# A Minibinder for a CheW-like Domain: A Case Study in Interface Design

The target is a CheW-like domain-containing protein from Magnetospirillum gryphiswaldense; the stretch used here may be one domain of it.

Target sequence: MDLTGHGVRMVRFSAGGHAFAVEARHVRAMLTTAPEQARQAEDLLGLALLPGPRRWLVMEADGVPHCIEVAEPVRLQVIDAQDIHLPPPLLAARLTLPALIAIAFDHQGPVLVLDPLSLLVR

The binder is a minibinder of 70 residues.

Starting design: QEFREFEEKMEELLRAKFPGNPRDFREYRREFLEDFRKFRRRFRPRAQGGSGREFFKFLKLLLSLVGPPQ

Predicted starting complex, target first:
Amino acid sequence: MDLTGHGVRMVRFSAGGHAFAVEARHVRAMLTTAPEQARQAEDLLGLALLPGPRRWLVMEADGVPHCIEVAEPVRLQVIDAQDIHLPPPLLAARLTLPALIAIAFDHQGPVLVLDPLSLLVR
Amino acid sequence: QEFREFEEKMEELLRAKFPGNPRDFREYRREFLEDFRKFRRRFRPRAQGGSGREFFKFLKLLLSLVGPPQ
Repeated sequence: MDLTGHGVRMVRFSAGGHAFAVEARHVRAMLTTAPEQARQAEDLLGLALLPGPRRWLVMEADGVPHCIEVAEPVRLQVIDAQDIHLPPPLLAARLTLPALIAIAFDHQGPVLVLDPLSLLVR
Repeated sequence: QEFREFEEKMEELLRAKFPGNPRDFREYRREFLEDFRKFRRRFRPRAQGGSGREFFKFLKLLLSLVGPPQ
């Protein structure tokens, strides 16, 4: 992810009570009705499912669409590139979630940025 | 005061992740605190003003995604 000099368009969503984002270029659609087949974000992330309204994102990874169930709120937003950081080296070496590629900060706090390819194709 | 609370909380979380290896914990703690100092400064001051507590919540989340030492 190249962050120099620009804001990055992100789809921000919730899962397991925490904020996550993927670059908007990977999201084909945001649905309000459950599709026939969907993978649960909490399952993919190793988080507990919390009660609340759900949304569905159609994410493209390696040319293949995947439907992912997430928690509201879901927002398209621009995050300033200077607020997006690589994980610290020691944290990065120990992560059990290879899909975590960056940590962003917006006015609401920290947001974990995910790579859909690493998250969905394995 | 805020820095001391941050370091104490970080140490508690790291000790919970690496029980039974105190030498590696001490070396890891020094490097980890140095790496995370820049994240603490990147939490923006806002009207709510809760940078320290939000950082602890964030850190707890990140450490829940970390496996045992290699």

Every structure and every binding outcome described below was computed by a model; none was measured.

## 1. Trial 1: R42K and L61I

The first trial made two edits to the starting design, R42K in the binder's second helix and L61I in its third. The pair ranked worse than the baseline, which stayed unchanged. Both edits were conservative: lysine keeps arginine's positive charge, and isoleucine is as greasy as leucine. The model could not place either version reliably on the target, so no contacts can explain the drop, and the two edits cannot be told apart.

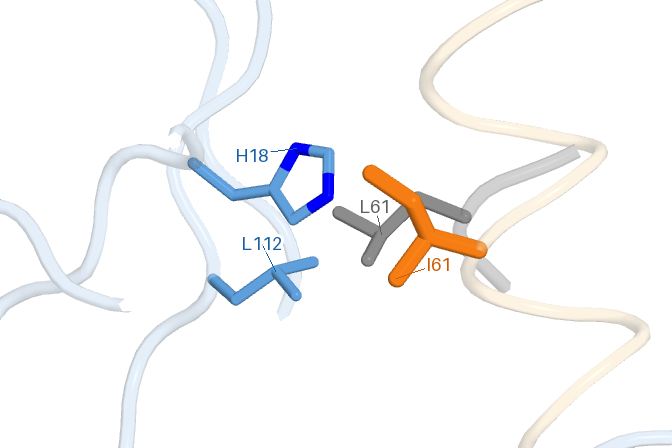
Close-up of L61I, with the old side chain in gray, the new one in orange and the target's His18 and Leu112 in blue. These views use one predicted model apiece and draw its polar contacts as dashes; the discussion ignores those that don't recur across predictions.

## 2. Trial 2: F58Y and V66E

The next trial, again on the starting design, combined F58Y in the third helix with V66E in the loop that follows it. Together they were predicted to be deleterious, and the baseline was kept. Tyrosine adds a polar hydroxyl to phenylalanine's ring, while glutamate replaces a small greasy side chain with a negative charge. Neither version had a dependable placement, so the contacts are unknown and the blame cannot be divided.

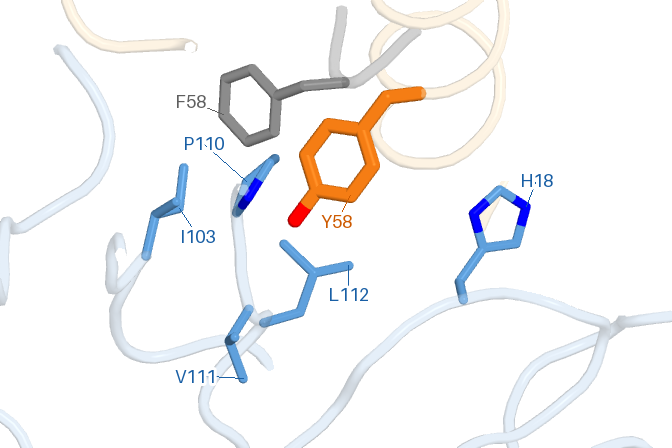
Close-up of F58Y, with the target's His18, Ile103, Pro110, Val111 and Leu112.

## 3. Trial 3: L65E

A single edit followed on the same baseline: L65E, near the end of the third helix. Predicted affinity decreased, and the starting design remained the baseline. The edit put a negative charge where a greasy leucine had been, and a likely reading is that this position does not tolerate that charge. That rests on the chemistry alone, because neither version was placed reliably enough to give contacts.

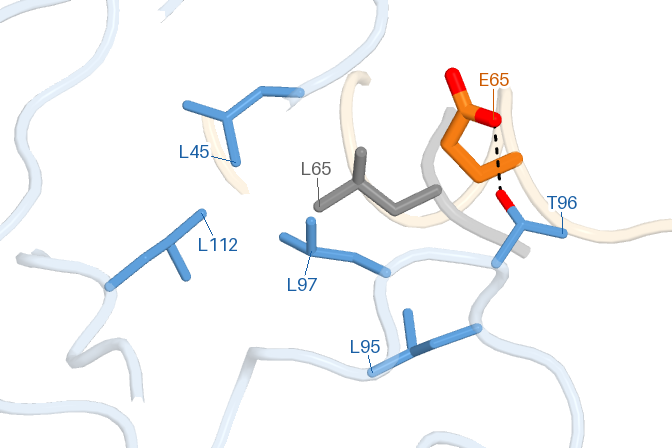
Close-up of L65E, with the target's Leu45, Leu95, Thr96, Leu97 and Leu112.

## 4. Trial 4: F39Y and F43M

Two phenylalanines were then changed in the starting design: F39Y in the second helix and F43M in the loop just after it. The pair was predicted to be neutral, ranking about level with the baseline, and was not carried forward. Tyrosine keeps the aromatic ring and methionine stays greasy, which may be why so little changed. With no reliable placement before or after, opposing effects of the two edits cannot be ruled out.

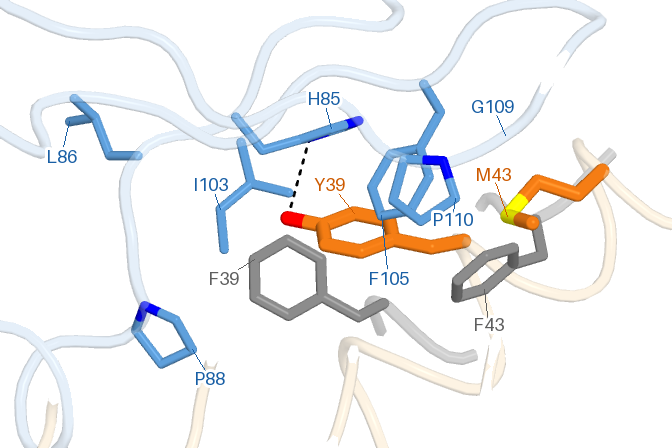
Close-up of F39Y and F43M, with the target's His85, Leu86, Pro88, Ile103, Phe105, Gly109 and Pro110.

## 5. Trial 5: L61V

Position 61 in the third helix was edited again, this time alone, as L61V on the starting design. It ranked worse, and the baseline did not move. Valine is greasy like leucine but smaller. Since L61I had also been part of a losing pair, leucine's own size and shape may be preferred here, though the isoleucine result was clouded by its partner edit. The model again offered no trustworthy contacts.

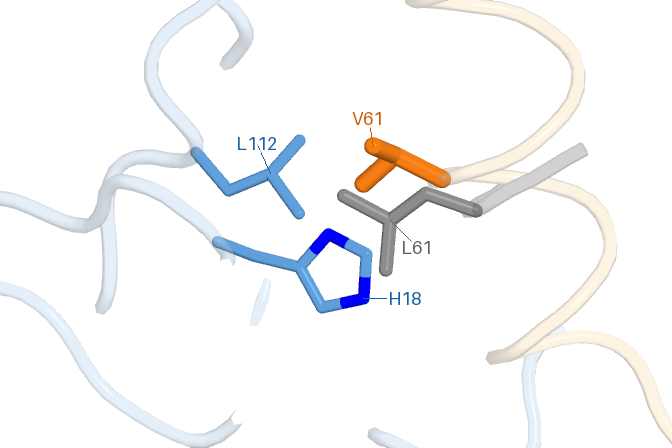
Close-up of L61V, with the target's His18 and Leu112.

## 6. Trial 6: D35A

This trial made one edit to the starting design, D35A, in the middle of the second helix. It was predicted to be beneficial and became the new baseline. The aspartate had no reliable placement to compare with. In the new model, the binder's Ala35 only grazed the target's Phe105. Removing a negative charge beside a greasy aromatic residue probably helped, since the alanine itself made so little contact.

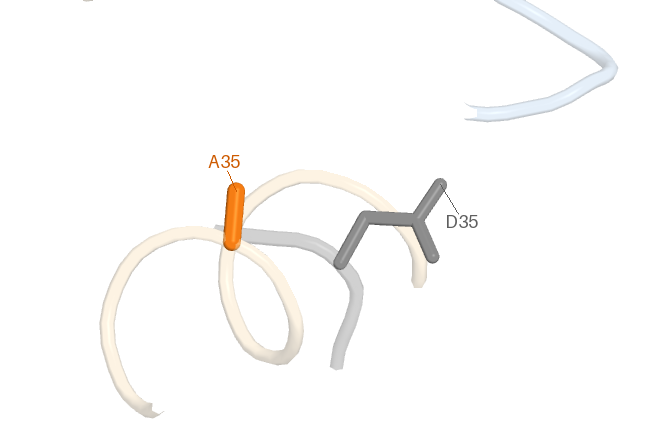
Close-up of D35A, with the old binder laid onto the new pose; no target residue is close enough to be drawn.

## 7. Trial 7: E54Y

On the baseline carrying Ala35, the edit was E54Y, near the start of the third helix. Predicted affinity decreased, so Glu54 was kept. That glutamate had made only slight contact with the target's Pro110. The larger, aromatic tyrosine lay instead against the target's Gln108 and Gly109. It therefore gained contact and still lost rank; the bulkier ring may fit poorly here, but the contacts alone do not show why.

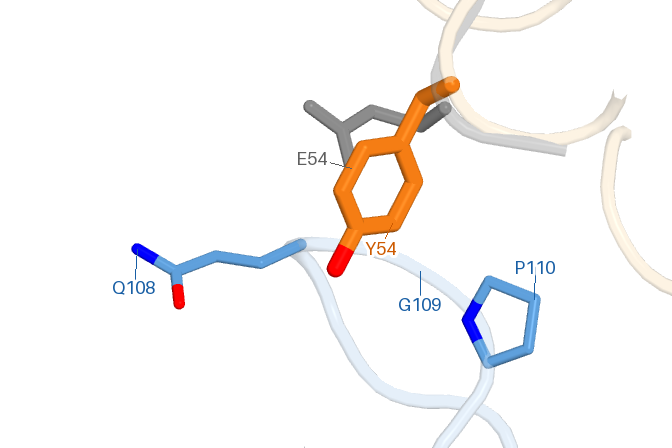
Close-up of E54Y, with the target's Gln108, Gly109 and Pro110.

## 8. Trial 8: E27K

The same baseline was next given E27K, in the first half of the second helix. The edit ranked worse and was dropped. In the baseline, the binder's Glu27 rested against the target's Leu90. With lysine, the model no longer settled on a placement, so there is no new set of contacts to compare. The edit turned a negative charge into a positive one, and that reversal is the likeliest cause.

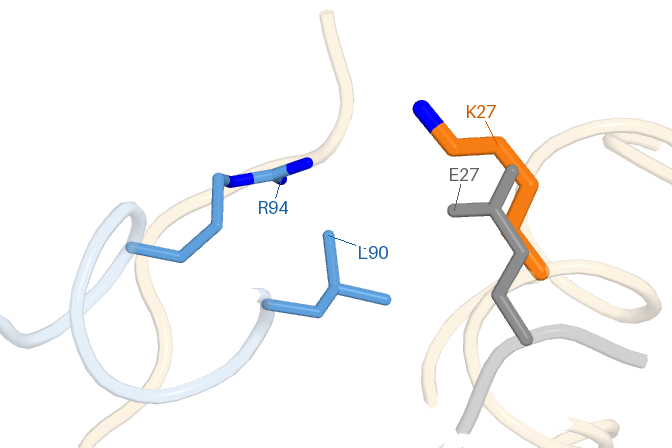
Close-up of E27K, with the target's Leu90 and Arg94.

## 9. Trial 9: F39Y and F43R

F39Y returned, now joined by F43R in the neighboring loop, both on the Ala35 baseline. The pair ranked better and became the new baseline. Tyr39 kept Phe39's contacts with the target's Phe105 and Pro110 but gave up Gly109. Phe43 had touched Asp106, His107 and Gly109; the side chain of Arg43 hydrogen-bonded to the backbone of His107 and lay against His107, Gln108 and Gly109. Nearby, the binder's Lys38 gained contact with Phe105 and Arg44 with His107, while Leu62 lost Leu91. A polar, charged side chain probably suits this loop of the target better than a greasy ring, but the two edits were not separated.

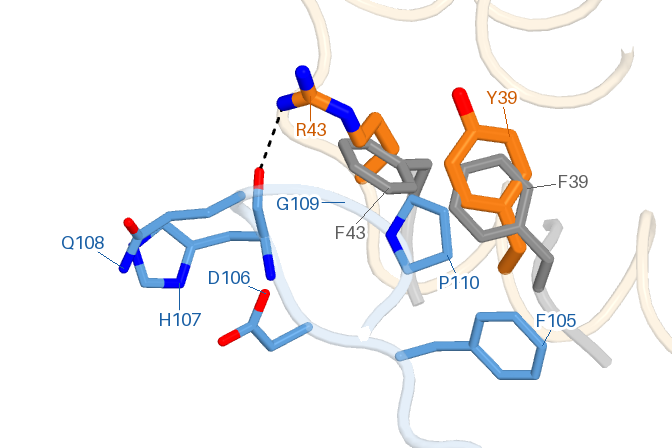
Close-up of F43R and F39Y, with the target's Phe105, Asp106, His107, Gln108, Gly109 and Pro110.

## 10. Trial 10: K38I

With Tyr39 and Arg43 now in the baseline, the edit was K38I in the second helix. It was predicted to be deleterious, and Lys38 stayed. Both side chains lay against the target's His85 and Phe105, and the isoleucine version even regained the contact between the binder's Leu62 and the target's Leu91. Because the listed contacts survived, the lost positive charge is the more likely reason for the drop.

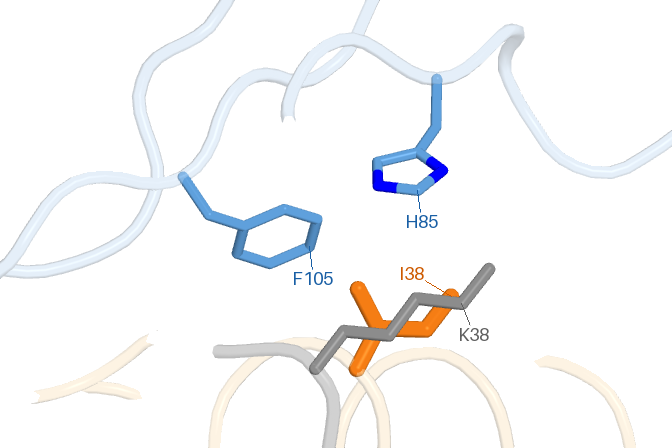
Close-up of K38I, with the target's His85 and Phe105.

## 11. Trial 11: R43L

This trial edited the loop after the second helix by itself: R43L, on the same baseline. Predicted affinity decreased, and Arg43 was retained. Its side-chain hydrogen bond to the backbone of the target's His107 disappeared, along with its contacts with Gln108 and Gly109; Leu43 only skimmed Asp106 and His107. The binder's Arg42 and Arg44 also lost their contacts with Asp106 and His107, though Leu62 regained Leu91. Leucine cannot form a side-chain hydrogen bond, which probably contributed.

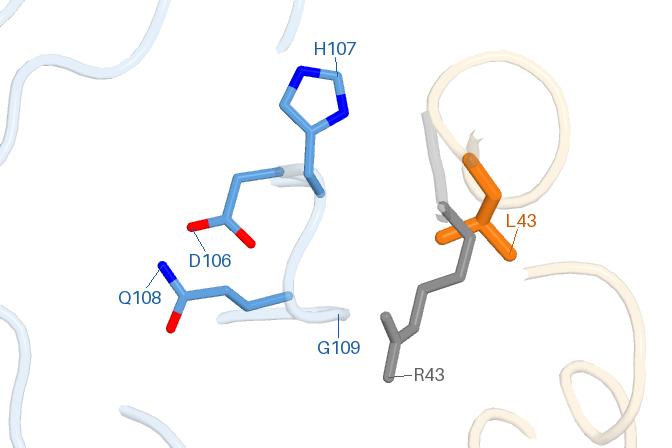
Close-up of R43L, with the target's Asp106, His107, Gln108 and Gly109.

## 12. Trial 12: A35L

Position 35 in the second helix was revisited with A35L, on the baseline that already had alanine there. It ranked better and was carried forward. Ala35 had scarcely met the target's Phe105, whereas Leu35 lay firmly against Pro88, Ile103 and Phe105. Elsewhere, the binder's Glu31 gained contact with Pro89 and a side-chain hydrogen bond to the backbone of Leu91, and Leu62 again met Leu91. A larger greasy side chain probably fills this greasy patch better.

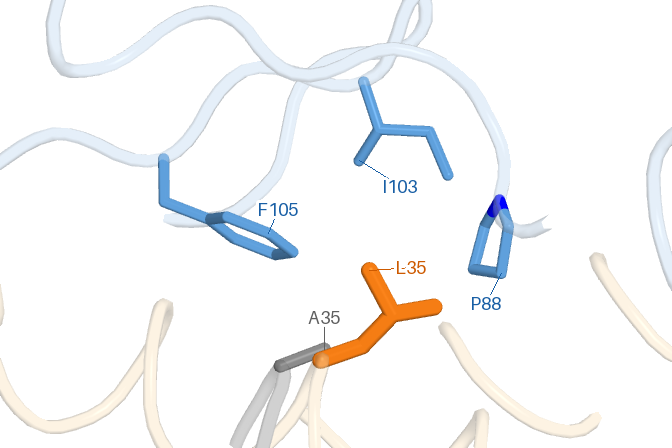
Close-up of A35L, with the target's Pro88, Ile103 and Phe105.

## 13. Trial 13: Y39L and P69D

Two distant edits were made to the Leu35 baseline: Y39L in the second helix and P69D in the tail after the third. The pair was predicted to be deleterious, and neither was kept. Leu39 held on to the target's Phe105 but exchanged Pro110 for Ile103. Asp69 gained a salt bridge and firmer contact with Arg94, which Pro69 had merely brushed. The binder's Phe58 lost its contact with Phe105. The new salt bridge evidently did not rescue the pair, and which edit did the harm is unresolved.

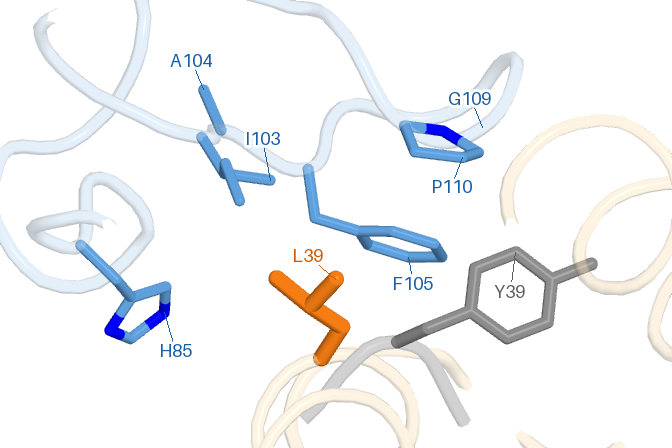
Close-up of Y39L, with the target's His85, Ile103, Ala104, Phe105, Gly109 and Pro110.

## 14. Trial 14: G67R

The next edit was G67R, in the same tail and on the same baseline. It made little difference to the predicted ranking, and Gly67 was kept. The backbone hydrogen bonding between position 67 and the target's Arg94 persisted. The new side chain added hydrogen bonds to the backbone of Ala93 and Leu95 and contact with Arg94 and Thr96. Meanwhile, the binder's Glu27 lost its contact with Leu90, and Tyr28 its hydrogen bond to that residue's backbone. Gains and losses may have canceled out.

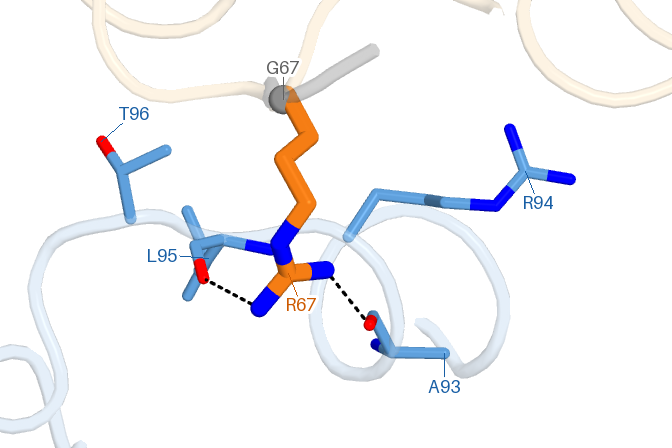
Close-up of G67R, with the target's Ala93, Arg94, Leu95 and Thr96.

## 15. Trial 15: P69L

Position 69 in the tail was then edited alone, with P69L on the unchanged baseline. It ranked worse, so the proline remained. Pro69 had just brushed the target's Arg94, while Leu69 lay more fully against it. As with P69D, closer contact with Arg94 came with a poorer ranking. The contacts do not explain why proline did better than leucine.

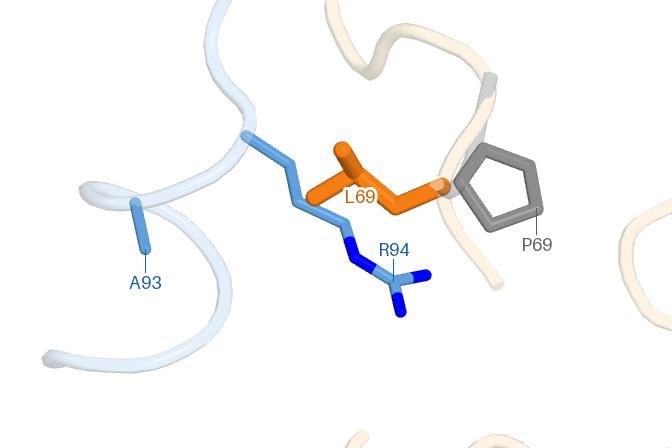
Close-up of P69L, with the target's Ala93 and Arg94.

## 16. Trial 16: L13A

This trial turned to the first helix with L13A, still on the Leu35 baseline. It was predicted to be beneficial and became the new baseline. Neither the leucine nor the smaller alanine had any lasting contact with the target. The benefit must therefore have come indirectly, if it is real, and the contacts do not say how.

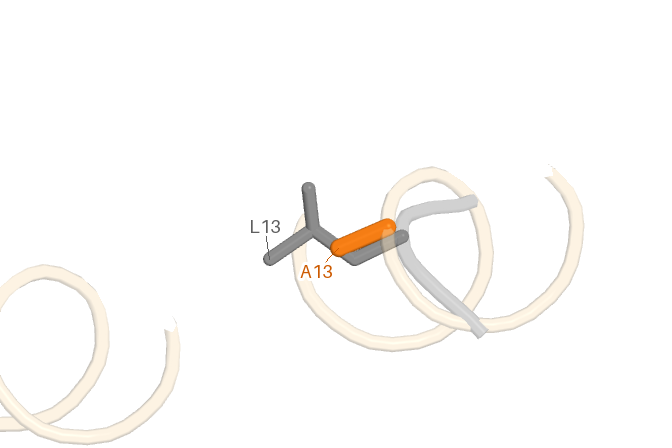
Close-up of L13A; no target residue is close enough to be drawn.

## 17. Trial 17: Q48D

On the baseline with Ala13, the edit was Q48D, at the beginning of the third helix. It was predicted to be neutral and was not adopted. Aspartate brought a negative charge in place of a neutral polar side chain, but neither residue kept any contact with the target, which fits the lack of effect.

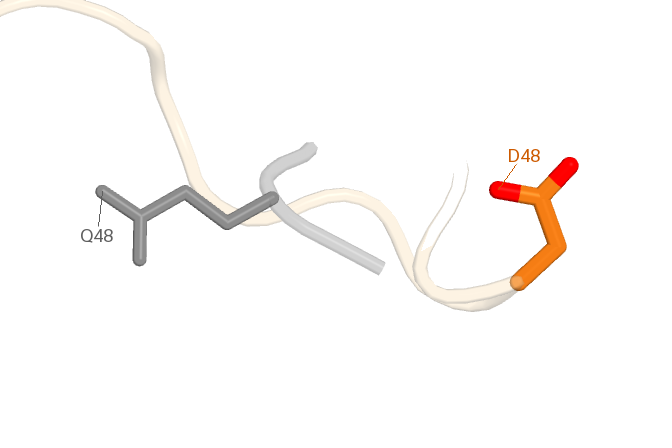
Close-up of Q48D, with the old binder laid onto the new pose; no target residue is close enough to be drawn.

## 18. Trial 18: E2P

The same baseline received E2P, at the very start of the first helix. Predicted affinity was essentially unchanged, and Glu2 stayed. The edit removed a negative charge, yet position 2 had no durable contact with the target in either version, so a small effect is unsurprising.

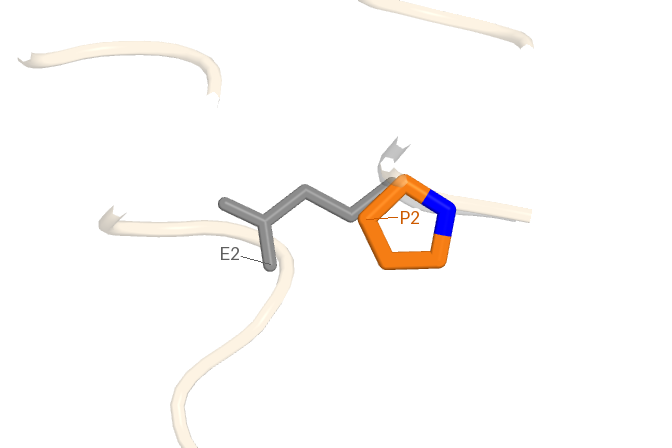
Close-up of E2P; no target residue is close enough to be drawn.

## 19. Trial 19: G67R

G67R was tried again, this time on the baseline containing Ala13. It ranked about the same once more, and Gly67 was kept. Backbone hydrogen bonding to the target's Arg94 survived at least in part. The arginine side chain added a hydrogen bond to the backbone of Leu95 and contact with Arg94 and Thr96, while the binder's Pro69 lost its contact with Arg94. As before, new contacts may have been offset by a loss nearby.

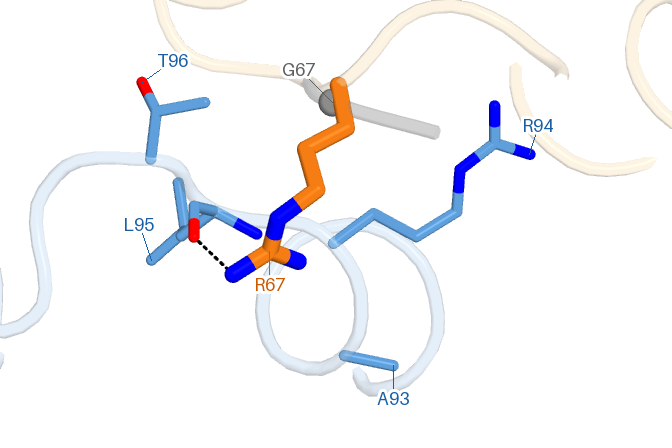
Close-up of G67R, with the target's Ala93, Arg94, Leu95 and Thr96.

## What this target wants from a binder

The best design overall was the baseline set by L13A, which also carries Leu35, Tyr39 and Arg43. It ranked far better than the starting design, and the model placed it on the target with confidence.

Final design: QEFREFEEKMEEALRAKFPGNPRDFREYRREFLELFRKYRRRRRPRAQGGSGREFFKFLKLLLSLVGPPQ

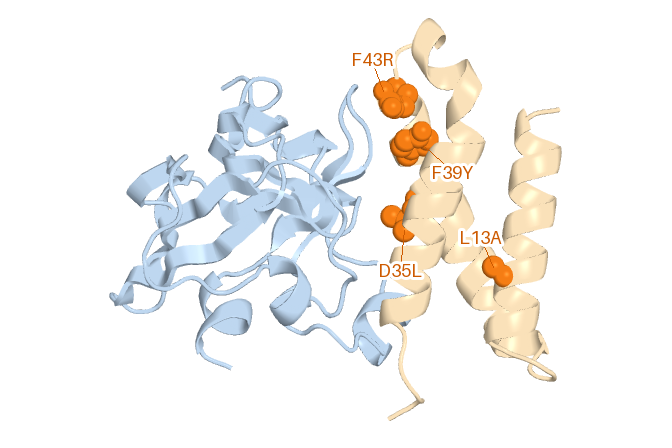
The whole final complex, with the target in pale blue, the binder in pale orange and the side chains that differ from the start as orange spheres.

The predictions favor a greasy center. The binder's Leu35, Phe55, Phe58, Leu61 and Leu62 line up against target residues that include His18, Pro88, Leu91, Ile103, Phe105, Pro110 and Leu112. Position 35 gives the clearest lesson: aspartate ranked below alanine, and alanine below leucine. Leucine was also favored at 61. An aromatic residue seems suitable at 39, but that position was never tested alone.

Around this center, the predictions favor polar and charged side chains matched to their neighbors. Arg43 hydrogen-bonds to the backbone of the target's His107, and leucine was a poor substitute. Lys38 was preferred to isoleucine, even beside Phe105. In the final model, Arg42 pairs with the target's Asp83 and Asp24 with its Arg94, while Glu31 and Tyr28 hydrogen-bond to the backbone around Leu90; these roles are read from contacts, not from isolated edits.

At the tail, Leu65 and Gly67 bond through their own backbones to Thr96 and Arg94. The predictions favor keeping Leu65 over glutamate and Pro69 over leucine, while arginine at 67 brought no clear gain.

The main things to avoid are a negative charge at 35 or 65, a positive one at 27, and a bulky ring at 54. Added contact is not a reliable guide by itself: E54Y and P69L both gained it and ranked worse, while L13A ranked better without touching the target.